Nanobody design against a DUF4160 domain-containing protein

The starting design is a 120-residue nanobody (VHH) modelled against the DUF4160 domain-containing protein of Sulfobacillus thermosulfidooxidans. Every structure and binding outcome described here is computed, not measured.

Target sequence: MPKIAEWGRIRIYMYYPPKEHPPCHIHIKGIGCEVSVDFLGNILKGISICFSTSEWKNVMNWINNHQKELQENCTRAQNHRNLNSIPYP

Starting design: DVQLVESGGGLVQAGGSLGLSCAASGTTISRARMGWYRQAPGKQREMVATSEAYGTTFYADSAKGRFTISRDNAKNTVYLQMNSLKPEDTAVYYCNYQEGLRPYGAESYWGQGTQVTVSS

In silico complex, binder last:
């Protein structure tokens, strides 16, 4: 399972098909927490209150700041190519 | 304020083609998920095609191979080219704009719709 970013307790993953499905999305993991979210911030699975308010705000800001890189990784995943790591912040 | 204006609908014979346009104003579409949805009488609105920001596209099974979503960021316009049209494609087609929120969650905007009627 490709990890594309990490900081603090946060780990961010993007799956290859067939596990990945529309819309483009990522999985945000922490200790005992997992939430999947699309690139617009819509929660697809899980509950964001599992993360602290500041952790969640940082994730949302990170998604907003890296839209192009996230979209490129989604395209790469659809084509079964290696994914690029994305820096924090 | 975001506004979306669809055009290009009309009456076409089965097997024919139509191109729909959706001009956006009050925003730029470059960072937005754009989409085409349709609603036939008595049915729920359904996704036809979506374009993620920066290129990834998705199609409903009913549209694959016949319809193509595209965008022109310079004209702030999204398109749906519909080929090999069938009577079951008859619906009001809606343009959809979604952009990430501050603080959280996407905001969604819809056009007024354009009627597509495919005669047998």

Numbering is sequential along each chain. The binder sits mainly through CDR2: E52, Y54, T56 and F58 span the target's P22–C24 loop and a helical face bearing Q67, K68, Q71 and T75. In CDR1, R33 touches target P23 and L40 and forms a salt bridge with D38. In CDR3, A106 rests against target L40 and hydrogen bonds through the backbone to N42. Each step edits the template, the best design so far, and is compared with it.

1. E52->Y + F58->Y + R102->K is a predicted loss. In the template, E52 lies against target C24 and Q71, F58 covers target P22, P23 and C24, and R102 in CDR3 has no lasting contact. The variant trades an acid for a bulky ring and adds a hydroxyl at 58, but cannot be placed reliably, so the cause is unclear.

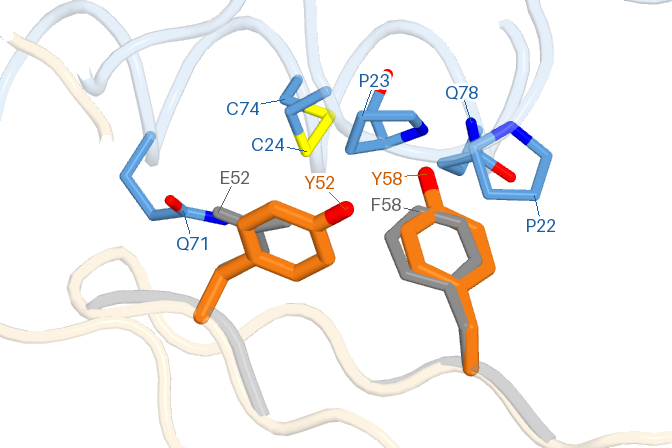
E52->Y + F58->Y laid onto the template's pose near target P22–C24 and Q71, with old side chains gray, new ones orange and target residues blue. In every panel, a dashed line is a polar contact in that particular model; the description keeps to bonds found in a majority of the models.

2. R33->Q + F58->Y is predicted to weaken binding, and no dependable binding mode emerges. Neutral glutamine cannot keep the salt bridge to target D38, which may matter in this template, although the tyrosine could also contribute.

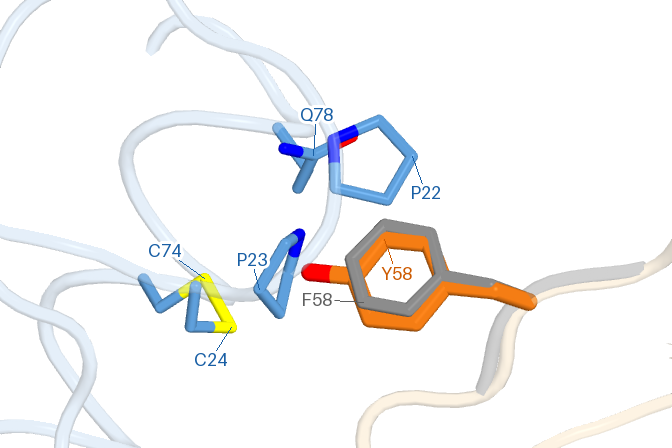
F58->Y overlaid on the template's pose, beside target P22–C24, C74 and Q78.

3. With E52->Y + A53->P + F58->Y, predicted affinity is lower. A53 only grazes target Q71, and proline there would restrict the CDR2 backbone next to the enlarged residue 52. The complex is too uncertain to show what either tyrosine does.

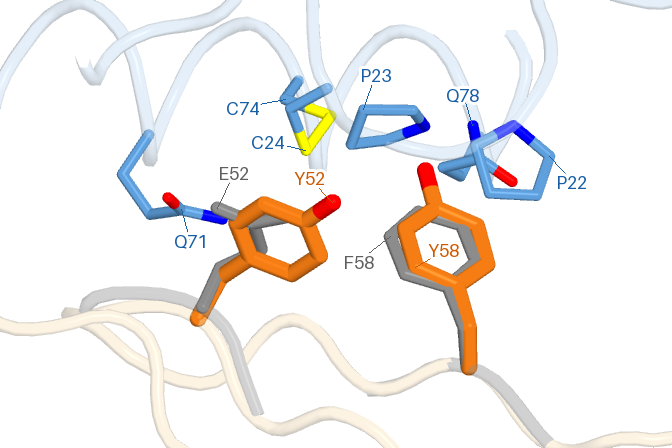
E52->Y + F58->Y superposed on the template's pose, with target P22–C24, Q71 and Q78.

4. E52->Y + A53->P + T56->V is predicted to be deleterious. T56 touches target C24 and hydrogen bonds to Q71 and T75. Valine has a similar shape but no hydroxyl, a plausible cost, though the variant yields no trustworthy structure to confirm it.

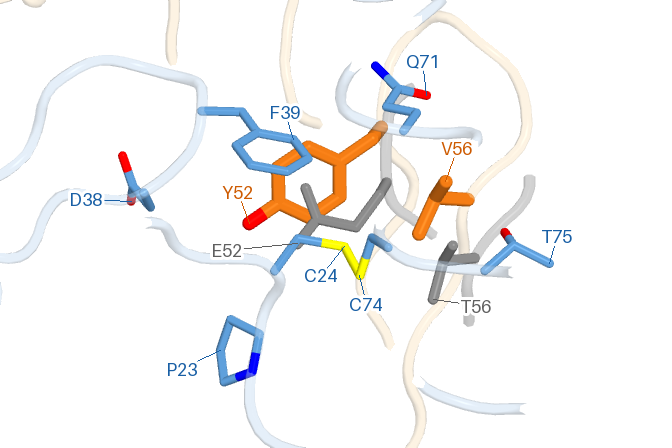
E52->Y + T56->V near target C24, F39, Q71 and T75.

5. E52->F + Y54->L + G105->P gives a predicted loss, with no settled placement. Y54 lies along target Q67, K68 and Q71, where leucine would offer less flat surface. Proline stiffens CDR3 where G105 brushes target G41 and N42, and phenylalanine removes the charge at 52. These effects cannot be separated.

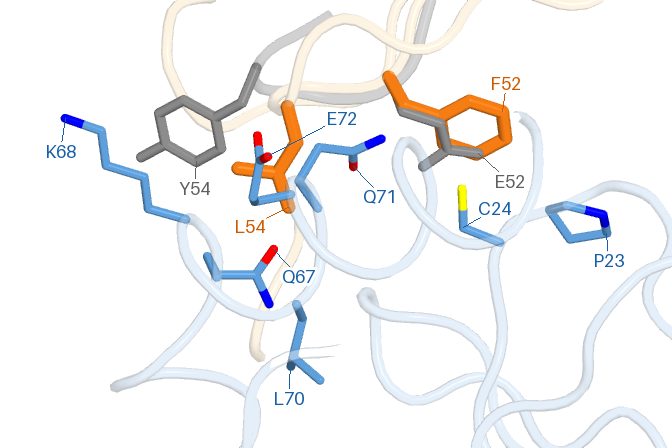
E52->F + Y54->L laid onto the template's pose, by target C24, Q67, K68 and Q71.

6. F58->Y + Q98->S + Y104->G is predicted to be damaging. In CDR3, Q98 only skims target L40 and Y104 has no persistent partner, so their contacts do little to explain the result. Glycine might loosen the loop, but the variant's position is unresolved.

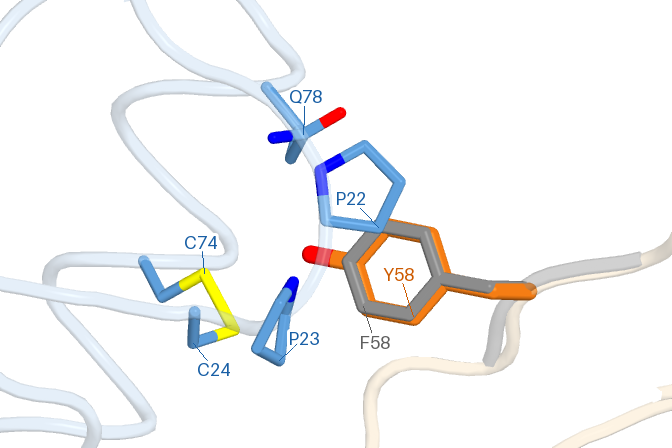
F58->Y overlaid on the template's pose, facing target P22–C24.

7. Predicted affinity is lower for R33->N + Y54->F + F58->G. The edits remove the charge paired with target D38, the hydroxyl at 54, and the ring covering the target's proline pair. Any of these could account for the lack of a convincing complex.

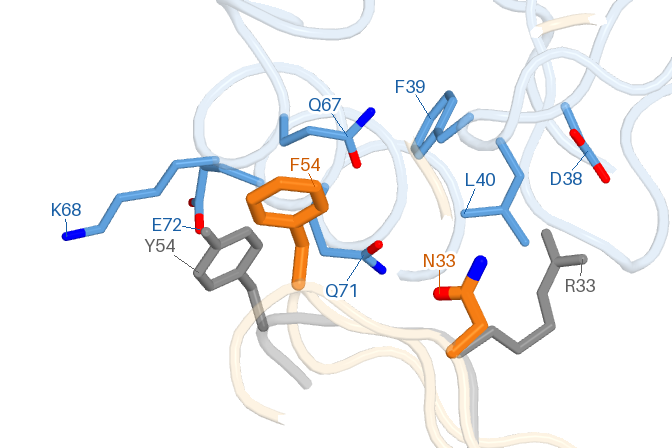
R33->N + Y54->F superposed on the template's pose, near target D38, L40, Q67 and Q71.

8. R33->Q + R102->K is predicted to weaken binding, leaving the binder without a reliable position. Lysine keeps the charge at a site with no lasting contact, so the forfeited salt bridge to target D38 is the likelier cause.

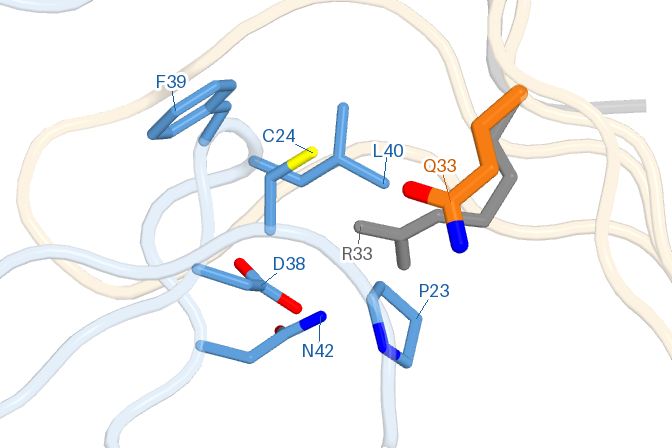
R33->Q with target P23, D38 and L40.

9. Y54->F + G100->S is a predicted loss. Phenylalanine retains the ring that lies on the target helix, while serine reduces CDR3 flexibility where G100 grazes target L40. No credible binding mode results, and the old contacts do not explain why.

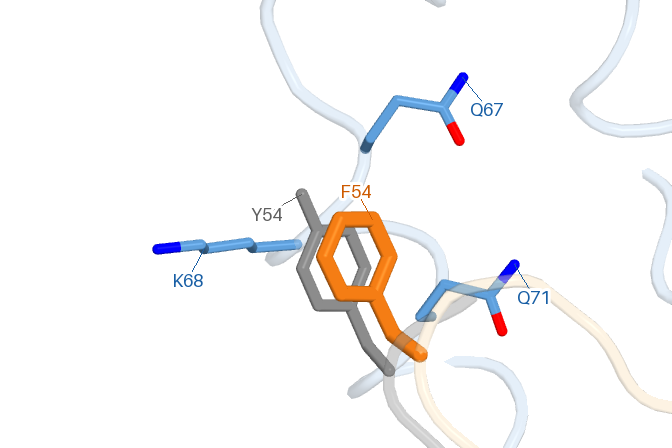
Y54->F alongside target Q67, K68 and Q71.

10. R33->Q + E52->Y + A53->P is a large predicted gain and becomes the template. Y52 keeps the contacts with target C24 and Q71, reaches F39 and hydrogen bonds to the C24 backbone. Q33 retains target L40 but gives up P23 and the salt bridge, while P53 still only brushes Q71. Y54 gains a backbone hydrogen bond to target Q71, and T56 moves off C24 to rest on Q71 and C74. Each edit has appeared in a predicted loss, which suggests they depend on one another. Perhaps the smaller residue 33 makes room for the tyrosine.

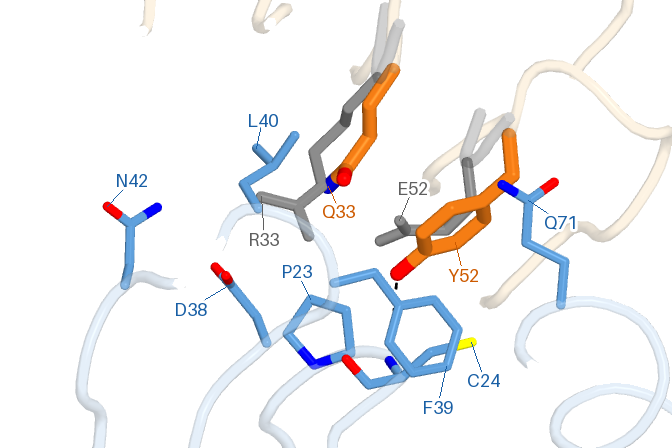
R33->Q + E52->Y among target C24, D38, F39, L40 and Q71.

11. F58->Y + R102->K is predicted to be neutral, and the template stays. F58 now meets target P22, P23 and Q78; tyrosine keeps these and adds C24 and C74. K102 preserves the bonds R102 makes in this template, backbone to backbone with target L40 and another to N42. Binder M47 and L101 also reach target P22 and G41, respectively, but the extra contacts bring no clear predicted benefit.

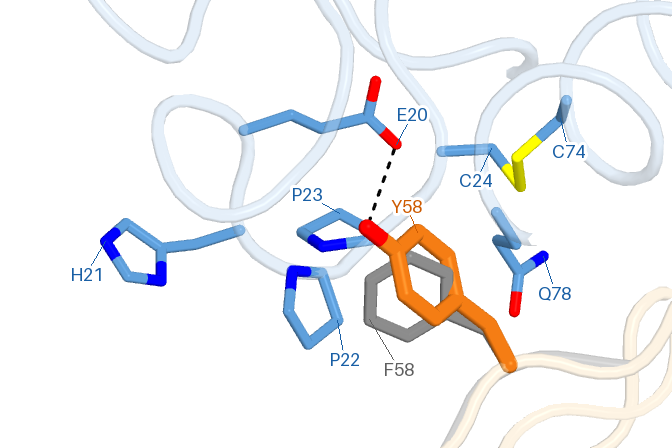
F58->Y next to target P22–C24, C74 and Q78.

12. T56->V + R102->K is predicted to weaken binding greatly, and the binding mode becomes uncertain. The template's T56 hydrogen bonds to target T75 and the Q71 backbone. Since K102 is accommodated in step 11, the missing hydroxyl is the probable cause.

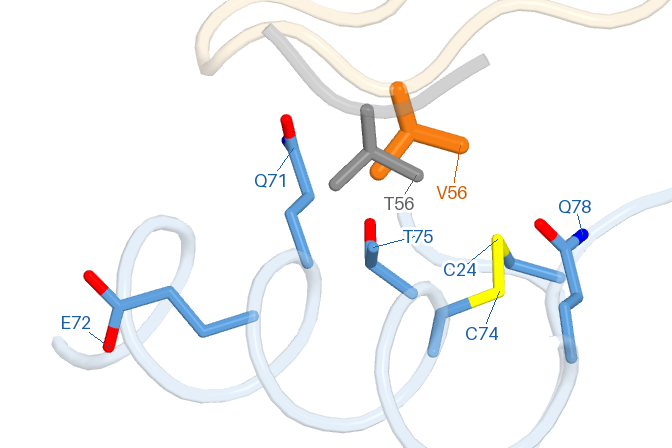
T56->V by target Q71, C74 and T75.

13. With T56->V + F58->Y + P103->G, predicted affinity is far lower, and no dependable complex forms. P103 has no regular target contact, though glycine could make CDR3 floppier. Valine is the edit shared with step 12, again pointing to the threonine's hydrogen bonds.

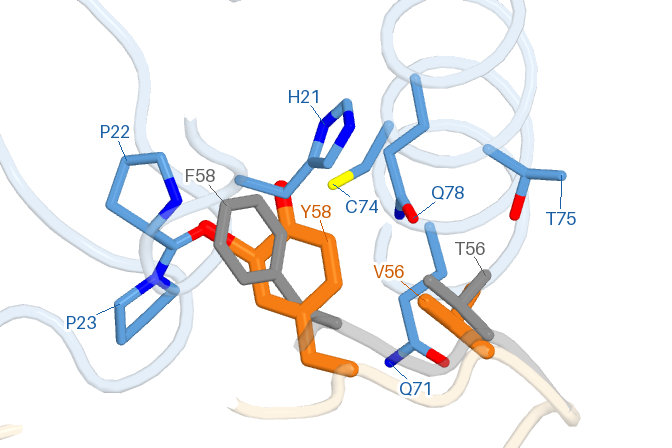
T56->V + F58->Y near target P22, P23, Q71 and T75.

14. Y52->E + P53->G is predicted to be severely damaging. Glutamate lacks the ring that fits against target C24, F39 and Q71, and glycine frees the backbone that proline restrains. Both may contribute to the binder's poorly defined placement.

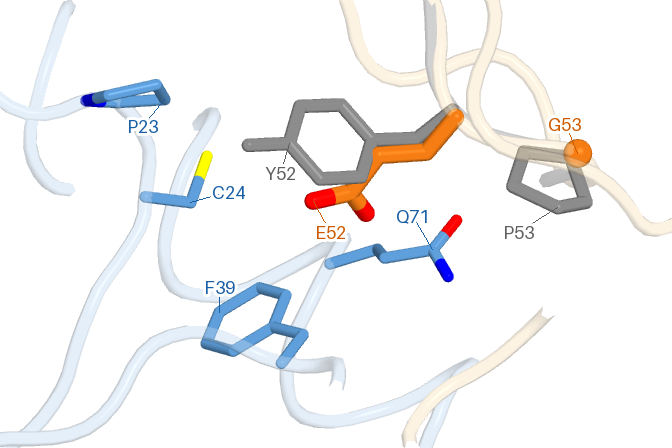
Y52->E + P53->G laid onto the template's pose, with target C24, F39 and Q71.

15. Y52->E + P53->A brings a large predicted loss, again without a reliable structure. This is the starting design with only R33->Q, so glutamine alone does not deliver the predicted gain of step 10. The Y52 and P53 pair matters, although their shares remain unknown.

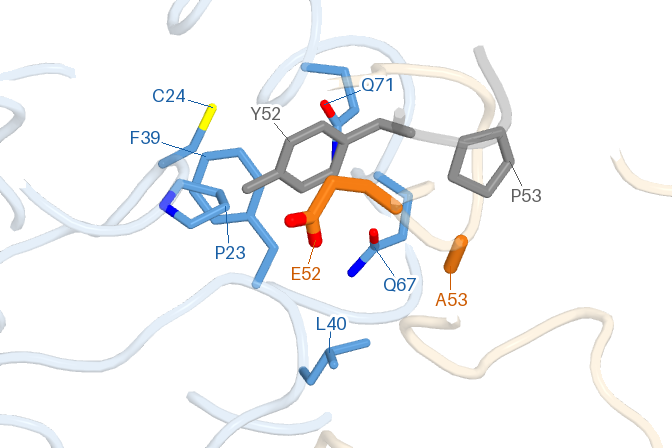
Y52->E + P53->A near target P23, C24, F39 and Q71.

16. G55->N + R102->A + Y104->T is predicted to be deleterious. A102 loses the hydrogen bonds to target L40 and N42 and only skims L40, G41 and M60. N55 in CDR2 drops a faint contact with target Q71, as T104 does with K57 and N61. The smaller CDR3 side chains may seat that loop less well, but no edit is isolated.

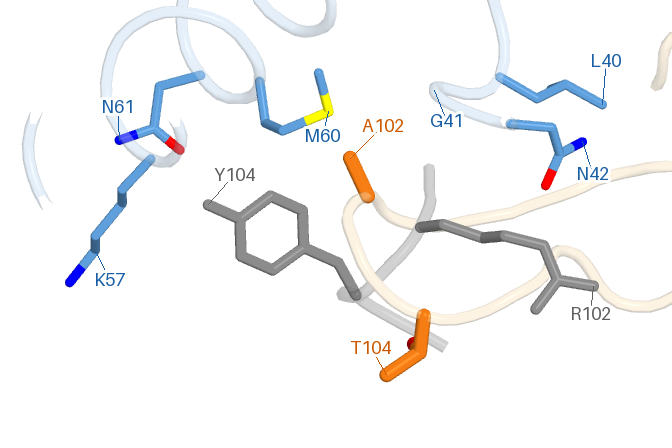
R102->A + Y104->T with target L40, N42, K57, M60 and N61.

17. E99->F + R102->K is predicted to strengthen binding greatly and becomes the template. E99 in CDR3 has no stable partner, whereas F99 lies against target Q67. The binder shifts, and K102 holds no lasting contact. Y52 gives up target F39, Q71 and its bond to the C24 backbone, but gains P23. P53 settles onto target Q71 and Y54 reaches E72. Given step 11, the new ring is the likelier driver, perhaps by giving CDR3 a foothold on the helix, but it is not tested alone.

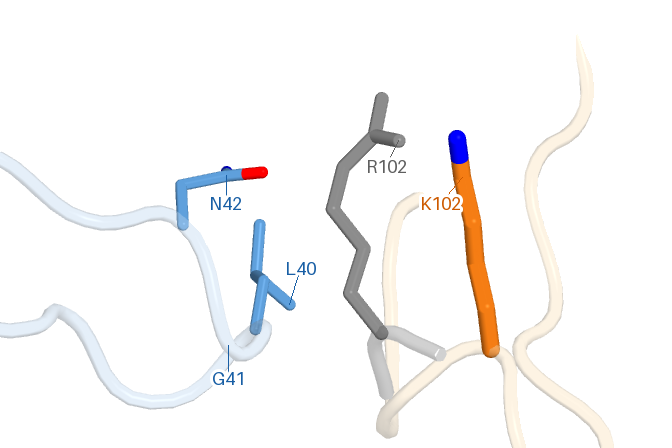
R102->K beside target L40, G41 and N42.

The best design overall comes from step 17 and carries R33->Q + E52->Y + A53->P + E99->F + R102->K. Its interface is modelled with confidence, and its predicted affinity is far higher than at the start.

Final design: DVQLVESGGGLVQAGGSLGLSCAASGTTISRAQMGWYRQAPGKQREMVATSYPYGTTFYADSAKGRFTISRDNAKNTVYLQMNSLKPEDTAVYYCNYQFGLKPYGAESYWGQGTQVTVSS

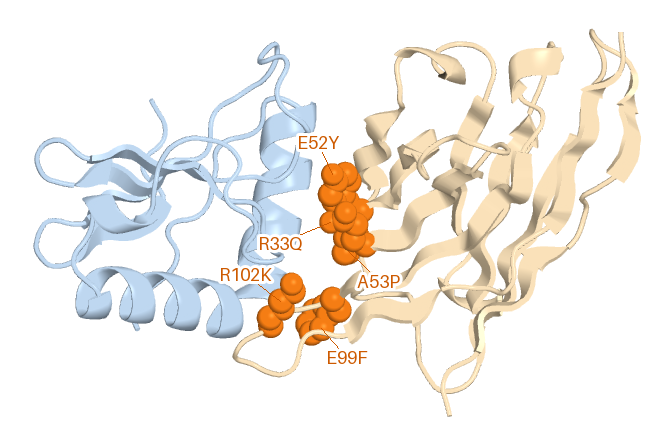
The whole final complex, with the target pale blue, the binder pale orange and side chains that differ from the start as orange spheres.

The predictions favor a ring-rich CDR2 spanning the target's P22–C24 loop and the neighboring helix. Binder Y52 and F58 cover that loop, with tyrosine apparently tolerated at 58. P53 rests on target Q71, and Y54 lies along Q71, E72 and T75, with a backbone hydrogen bond to T75. Threonine is favored at 56, finally contacting target P23, C24 and Q78, although its earlier hydrogen bonds do not persist.

In CDR3, the predictions favor hydrophobic and aromatic side chains. Binder F99 meets target Q67, while L101 sits among L40, G41, M60, I63 and N64, with binder Q98 also on L40. Y104 covers target M60, N61 and N64 and hydrogen bonds to the N61 backbone.

The models argue against valine at binder position 56, undoing the Y52 and P53 pair, or shrinking 102 and 104 alongside G55->N. Giving up the salt bridge to target D38 is favored only where Q33 comes with Y52 and P53, so those edits are best kept together.